Substitutions in a minibinder against F102

An exposed leucine on a strand of the bacterial protein F102 marked the site, with lysines close by and a second leucine on another strand. A 75-residue minibinder was modelled against this surface. All structures and binding effects described here were computed predictions, not measurements.

Target sequence: MMRDMDLIRLIVLKVDQNDPNGPIEGYTKDEIKYNCMQAIEMGLLKGKVLKDSRRSTPVPANVLLEDLTPAGHDFIDGIQSESNWHKVKDYLLAGGKQITIETIKAAIRALFGAS

Starting binder: SNDPNEPPIRQVGDPSVDEIFLLILDEVRRHAEEGDRAEARDFYRLFQNVYRQYGPDHSDFYLRVREKMLRILNQ

Predicted structure:
């Protein structure tokens, strides 16, 4: 299972809106759990990953979400709208850049920093 | 133990609270066995926070699991 930055953005936004249990259309519970774990490991969210010791799977048994980190707040600043998120992704892809926290922050500064 | 500065804990799935208690116990045990005592204690705090948020309907099972965790942490 692969990290999905579209889903990670939606997860962080839902935690910010105090609605982390709401459904995210188009994603399975396993995709959501895996990407919640990724968001915690990337330092965007505070939380705890509860592993399934009885199965060999990359998907955790559960993820308990607590709050955004300061980096999580910085991450969603500038990409709260779908339009701005699409612009950031288009900018990075046109530049041949991977979509990471660092390249997203740089793209936000390049695209929106003067306004 | 109701700290207003403590963020609410929100589970992503729909497992029962008792299942979450058992998952956290596994984490406490594993980290303690690995020598990660600070992390094991962090999971014990998580266990307490989950109980505080989901209330007394789970108190009997909570107390049994708590006893197991404390034995591990006080070893």
């Amino acid at each position: 299972m692969m990290r999905d930055m579209d889903l990670i953005r939606l997860i962080v936004l839902k935690v910010d809106q105090n609605d982390p249990n709401g459904p995210i259309e188009g994603y399975t519970k396993d995709e959501i759990k895996y990407n919640c774990m990724q968001a915690i490991e990337m330092g965007l969210l505070k939380g705890k990953v509860l592993k399934d010791s009885r199965r060999s799977t990359p998907v955790p048994a559960n993820v308990l979400l607590e709050d955004l980190t300061p980096a999580g707040h910085d991450f969603i600043d500038g990409i709260q709208s779908e339009s701005n998120w699409h612009k950031v992704k288009d900018y990075l892809l046109a530049g041949g850049k991977q979509i990471t926290i660092e390249t997203i922050k740089a793209a936000i500064r390049a695209l929106f920093g003067a306004s | 133990s109701n700290d207003p500065n403590e963020p609410p804990i929100r589970q992503v799935g729909d497992p029962s609270v008792d299942e979450i208690f058992l998952l956290i116990l596994d984490e406490v045990r594993r980290h303690a066995e690995e020598g990660d005592r600070a992390e094991a204690r962090d999971f014990y705090r998580l266990f307490q926070n989950v109980y505080r948020q989901y209330g007394p309907d789970h108190s009997d099972f909570y107390l049994r699991v708590r006893e197991k965790m404390l034995r591990i942490l006080n070893q």

That leucine, target L50, lay against binder L23, I24 and E27 of helix 1 and F43 of helix 2. Helix 2 also covered target K48, while the binder's N-terminal loop ran along target N62 to E66. Each mutant was made from the parent sequence, meaning the best design up to that point.

1. The first mutant combined E27→M, R30→Y and D42→W. Binder E27 had packed against target L50 and hydrogen-bonded to the K51 backbone, R30 had sat near the like charge of target K51, and D42 had grazed target K48. Versus the parent sequence, it was predicted to bind worse. No reliable complex emerged, possibly in part because methionine cannot replace glutamate's hydrogen bond.

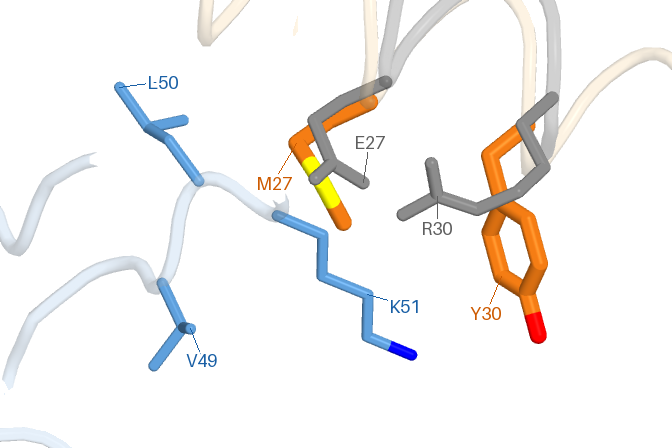
E27→M and R30→Y overlaid on the parent pose by target V49, L50 and K51, with old side chains gray, new ones orange and target residues blue. The close-ups each come from a single predicted structure, whose polar contacts are dashed; the description keeps to bonds found in a majority of the models.

2. P8→A, V12→E and D14→V altered the loop. P8 had brushed target L65 and E66, V12 had nestled among target I32, K33, C36, V63 and L65, and D14 had formed a salt bridge with target K29. This binder was expected to stick less well than the parent sequence. Its placement was uncertain; a charge in valine's largely nonpolar niche was a plausible cost.

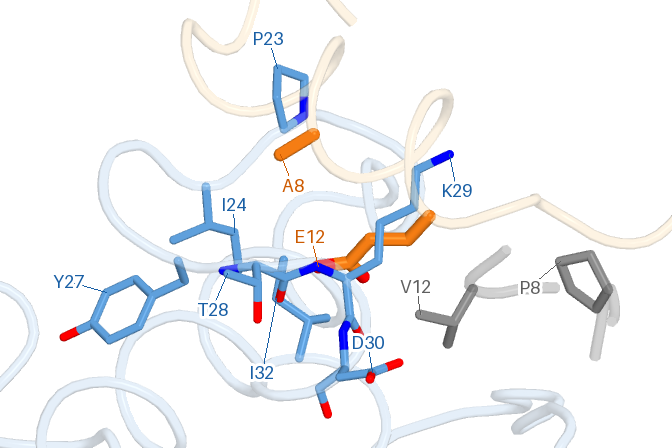
V12→E and P8→A overlaid on the parent pose, with target K29 and I32.

3. D18→E changed a helix 1 residue with no steady contact, and L46→V shortened a helix 2 residue resting on target K48 and L64. In the model, the pair left the binder far better at binding, and it became the parent sequence. V46 kept only target K48, while binder I24 reached target L64, D42 settled against target K48, and R45 neared target K46. E18 stayed clear, so repacking around valine was the likelier explanation, though neither substitution was tested alone.

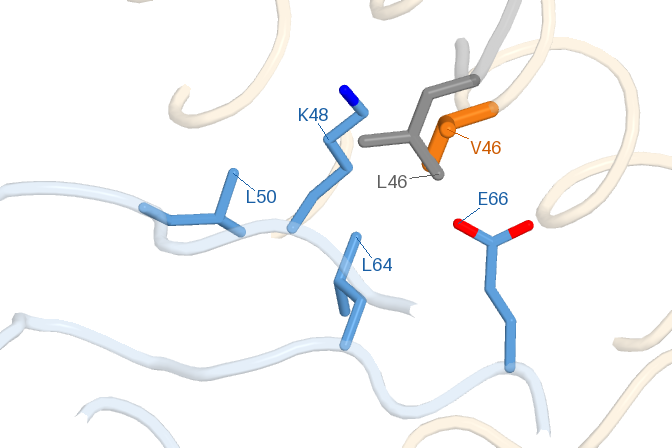
L46→V with target K48, L50, L64 and E66.

4. E19→Q, E27→Q and F43→L spanned both helices. E19 had skimmed target R54, E27 had engaged target L50 and K51, and F43 had covered target K48 and L50. Predicted affinity was lower than for the parent sequence. Q27 lost the hydrogen bond and L43 no longer reached target L50. Poorer coverage of that leucine probably outweighed new contacts from binder L23 and D26 to target D52 and S53.

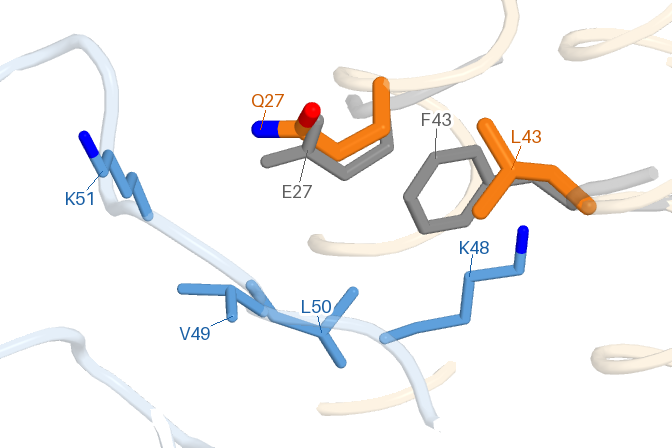
E27→Q and F43→L with target K48 to K51.

5. E6→K, V12→S and E19→K came next. E6 had no steady partner, and in this parent V12 only grazed target K29, as E19 did target R54. As a result of these substitutions, much predicted affinity was lost. No dependable pose was found, and such light original contacts did not explain the loss.

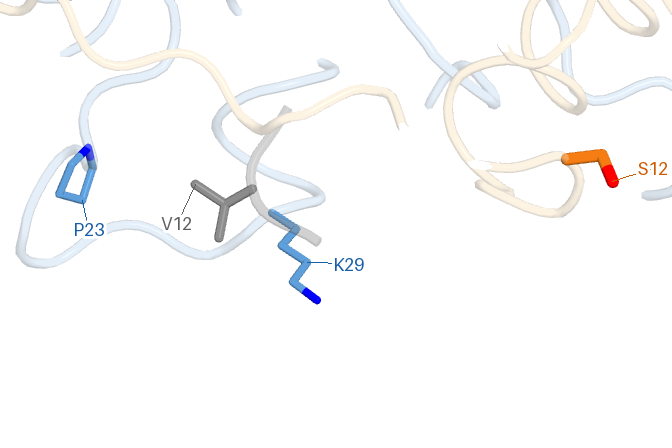
V12→S overlaid on the parent pose, with target P23 and K29.

6. R10→H and V12→Q accompanied D42→W. The R10 backbone had hydrogen-bonded to target N21, V12 had lain near target K29, and D42 had formed a salt bridge with target K48. The change hurt computed binding severely. The binder could not be placed with confidence; exchanging the lysine's acidic partner for a bulky ring may have contributed.

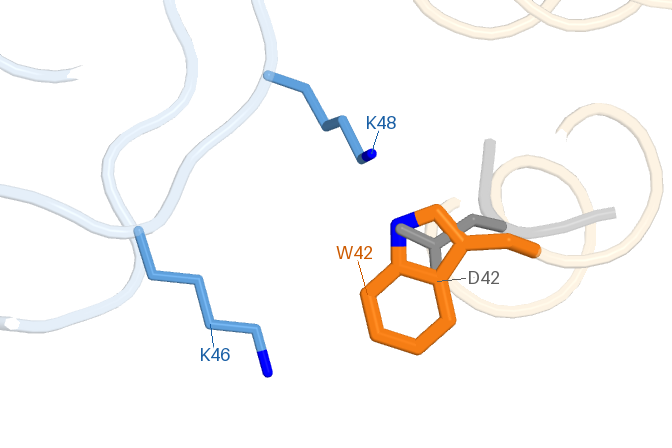
D42→W overlaid on the parent pose, with target K46 and K48.

7. G13→Q, I20→H and R45→N were combined. G13 had brushed target K29, I20 had rested on target L50 and N62, and R45 had paired with target E66 near target K46. Against the parent sequence, this mutant was predicted to bind far worse. Its pose was unreliable, perhaps because hydrophobic packing and a salt bridge were removed together.

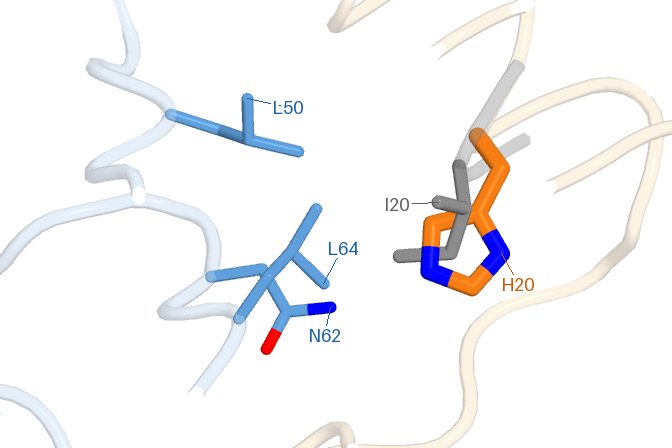
I20→H with target L50, N62 and L64.

8. Q11→K, E19→Q and D26→N replaced residues in light contact: Q11 with the target patch around C36 and V63, E19 with target R54, and D26 with target S53. The binder bearing them was expected to hold far less well than the parent sequence. No convincing complex formed. Each substitution made the binder more positive, which may have suited this lysine-rich site poorly.

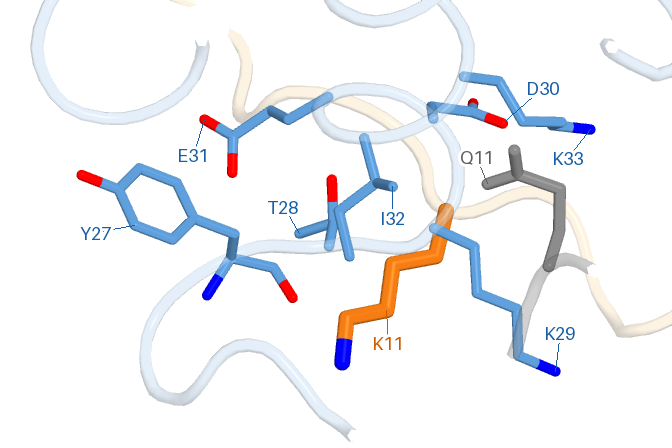
Q11→K overlaid on the parent pose, with target Y27 to K33.

9. This mutant carried R10→L, L23→Y and R30→E. R10 had bonded through its backbone to target N21, L23 had packed against target L50 and A61, and R30 had leaned on target K51. In the model, the binder appeared far worse at binding. Yet L10 reached target L64, Y23 kept both partners, and E30 formed a salt bridge with target K51. Binder I24 did lose target L64, but the contacts explained the result poorly.

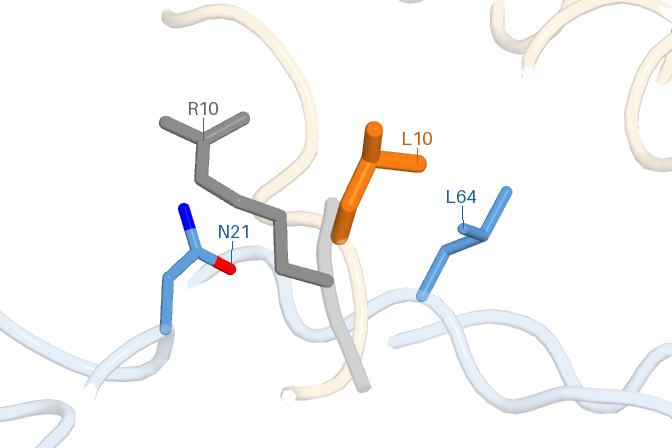
R10→L with target N21 and L64.

10. I9→L, E27→V and R45→Q affected the loop's packing on target L64, the hydrogen bond to target K51 and the salt bridge to target E66, respectively. Computed affinity was far lower than for the parent sequence. With no trustworthy pose, the loss could not be assigned among the substitutions.

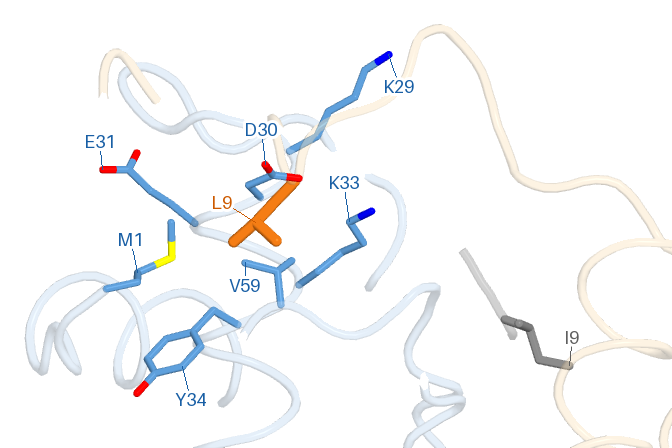
I9→L overlaid on the parent pose, with target K29, K33 and Y34.

11. E19→T and E27→V removed helix 1 acids, the first barely reaching target R54 and the second engaging target L50 and K51. As a result, a large amount of predicted affinity was lost. The pose was again uncertain. Valine could not supply the hydrogen bond, and β-branched residues may also have destabilized the helix.

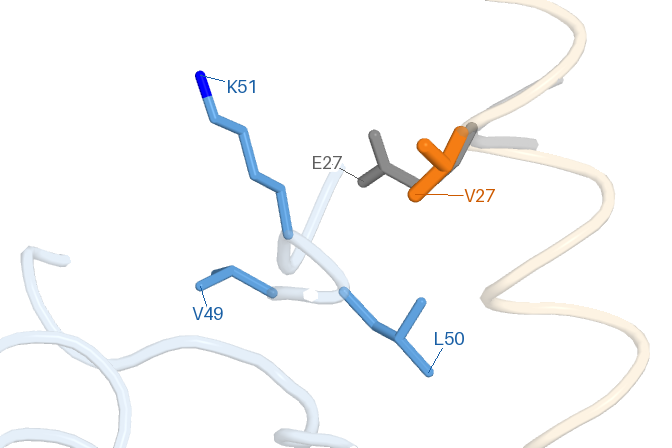
E27→V overlaid on the parent pose, with target V49, L50 and K51.

12. D26→E, F43→T and R45→N replaced, respectively, a light contact with target S53, the ring over target K48 and L50, and the partner of target E66. The change greatly hurt modelled binding. E26 hydrogen-bonded to target S53 but approached the like charge of target D52, T43 hydrogen-bonded to target K48, and N45 made no steady contact. The new polar bonds apparently could not repay the lost packing and salt bridge.

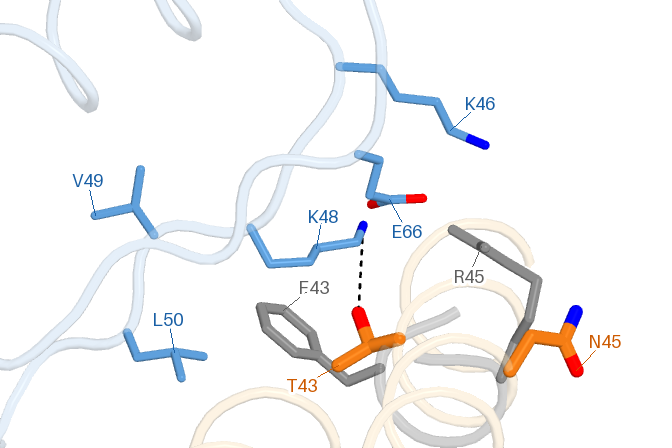
F43→T and R45→N with target K46, K48, L50 and E66.

13. P7→F and P8→F replaced loop prolines that had only skimmed the target around L65. Compared with the parent sequence, the mutant was predicted to bind about equally well, and it was not kept. F7 lay against target E66, and F8 against target P20, L65 and E66, with a backbone hydrogen bond to that leucine. Binder I24 lost target L64, which, along with reduced loop rigidity, may have offset these gains.

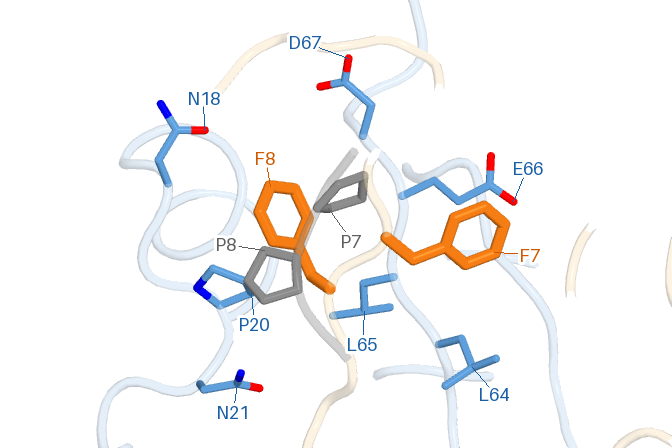
P7→F and P8→F with target P20, L65 and E66.

14. D14→A removed a faint contact with target N62, and L23→V shortened the side chain lying on target L50 and A61. This binder was expected to stick far more weakly than the parent sequence. It had no reliable placement. Valine, shorter and less suited to helices, plausibly covered that patch poorly, although its effect was not isolated.

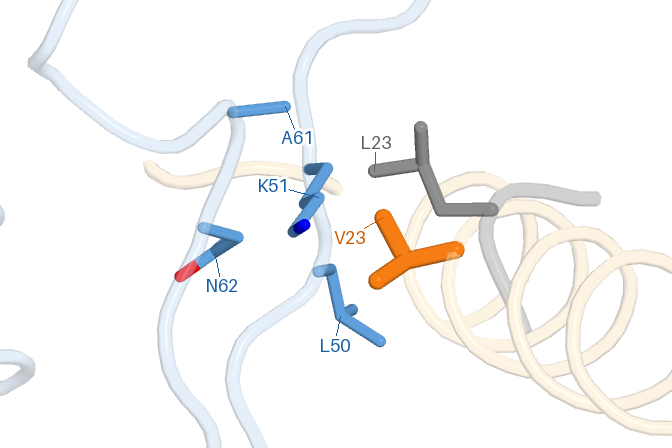
L23→V overlaid on the parent pose, with target L50 and A61.

15. E6→A, R10→H and Q11→P all fell in the loop. E6 had lacked a steady partner, the R10 backbone had bonded to target N21, and Q11 had brushed the target around C36 and V63. In the model, the binder appeared better at binding, and it became the parent sequence. H10 packed against target P20 and N21, hydrogen-bonded to the latter, and paired backbones with target L65, while binder I20 gained target L64. P11 touched little but may have stiffened the loop. R10→H had also been in mutant 6, so the accompanying substitutions evidently mattered.

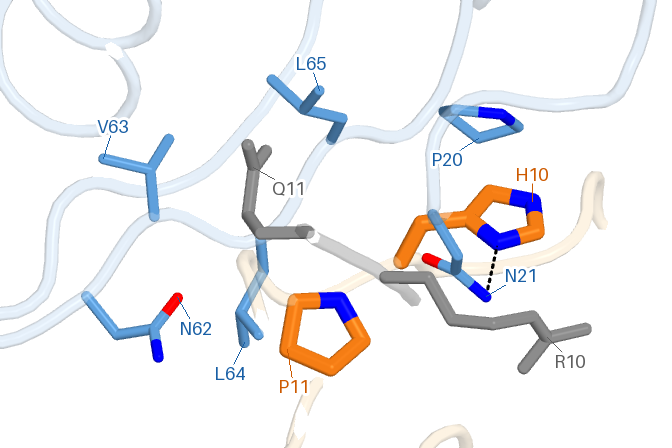
R10→H and Q11→P with target P20, N21 and N62 to L65, the old binder overlaid on the new pose.

16. P15→N, S16→T and V17→I lay where the loop entered helix 1. P15 had grazed target N62, and the others had no steady contact. Predicted affinity was higher, and this mutant became the parent sequence. N15 hydrogen-bonded to target N62, while T16 and I17 stayed clear. Binder P11 gained target L64, and V12 traded target I32 for C36 and a backbone bond to target K29. A better-seated loop probably outweighed losing the H10 hydrogen bond to target N21 and the I20 contact with target N62.

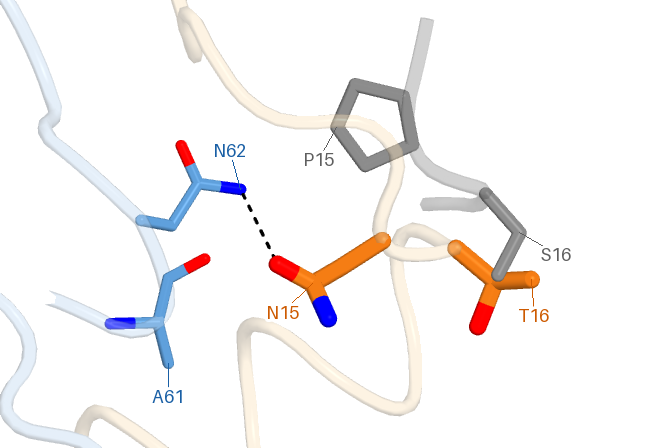
P15→N and S16→T with target A61 and N62.

17. P8→Y and D14→Y replaced loop residues at the fringe, P8 near target L65 and E66 and D14 near target K29 and N62. Predicted affinity was neither clearly gained nor lost, so the parent sequence stood. Y14 rested on target K29, Y8 still touched little, and binder H10 lost its packing on target N21, suggesting a roughly even trade.

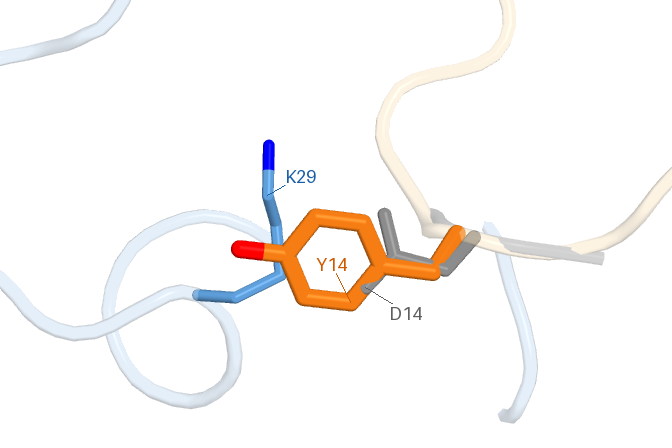
D14→Y with target K29.

18. D26→N, E39→N and V46→Q were made together. D26 had skimmed target S53, while E39 had formed a salt bridge with target K48 and V46 had packed against that lysine. The change was about neutral for computed binding and was not kept. The salt bridge disappeared, but Q46 lay against target K48 and L64 and hydrogen-bonded to target E66, perhaps compensating.

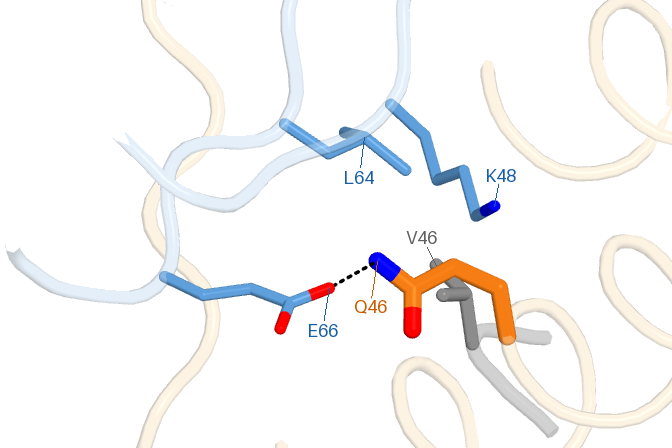
V46→Q with target K48, L64 and E66.

The best design was mutant 16, predicted to bind far better than the start, with a confidently modelled interface. It carried E6→A, R10→H, Q11→P, P15→N, S16→T, V17→I, D18→E and L46→V.

Final binder: SNDPNAPPIHPVGDNTIEEIFLLILDEVRRHAEEGDRAEARDFYRVFQNVYRQYGPDHSDFYLRVREKMLRILNQ

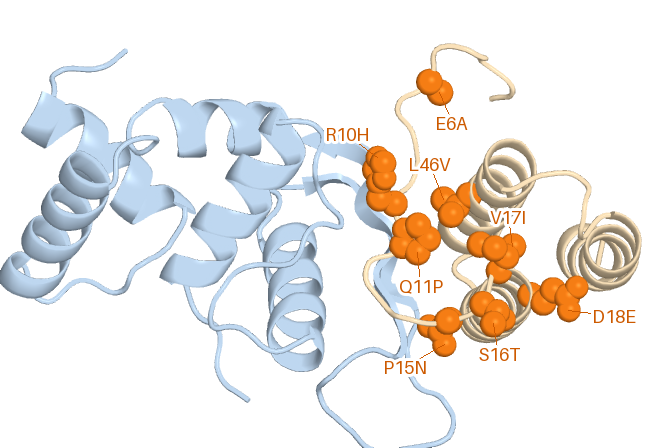
The whole final complex, with the target pale blue, the binder pale orange and side chains differing from the start as orange spheres.

The predictions favored hydrophobic cover for target L50 from binder L23, I24 and F43, with glutamate at position 27 bonding to the target K51 backbone. Every mutant that altered L23, E27 or F43 fared worse, although always alongside other substitutions. Target K48 was flanked by binder E39, D42, F43 and V46; a mutant with N39 and Q46 was tolerated, whereas those with tryptophan at 42 or lacking R45 were not.

In the binder loop, the predictions favored nonpolar I9 and P11 on target L64, H10 and V12 pairing backbones with target L65 and V63, and an amide at 15 for target N62. Positions 7, 8 and 14 accepted aromatic rings without benefit. The grouped substitutions argued against polar residues at binder position 12, smaller ones at 23 or 43, and stripping several acids from helix 1. Added hydrogen bonds did not rescue mutants that gave up packing on target L50.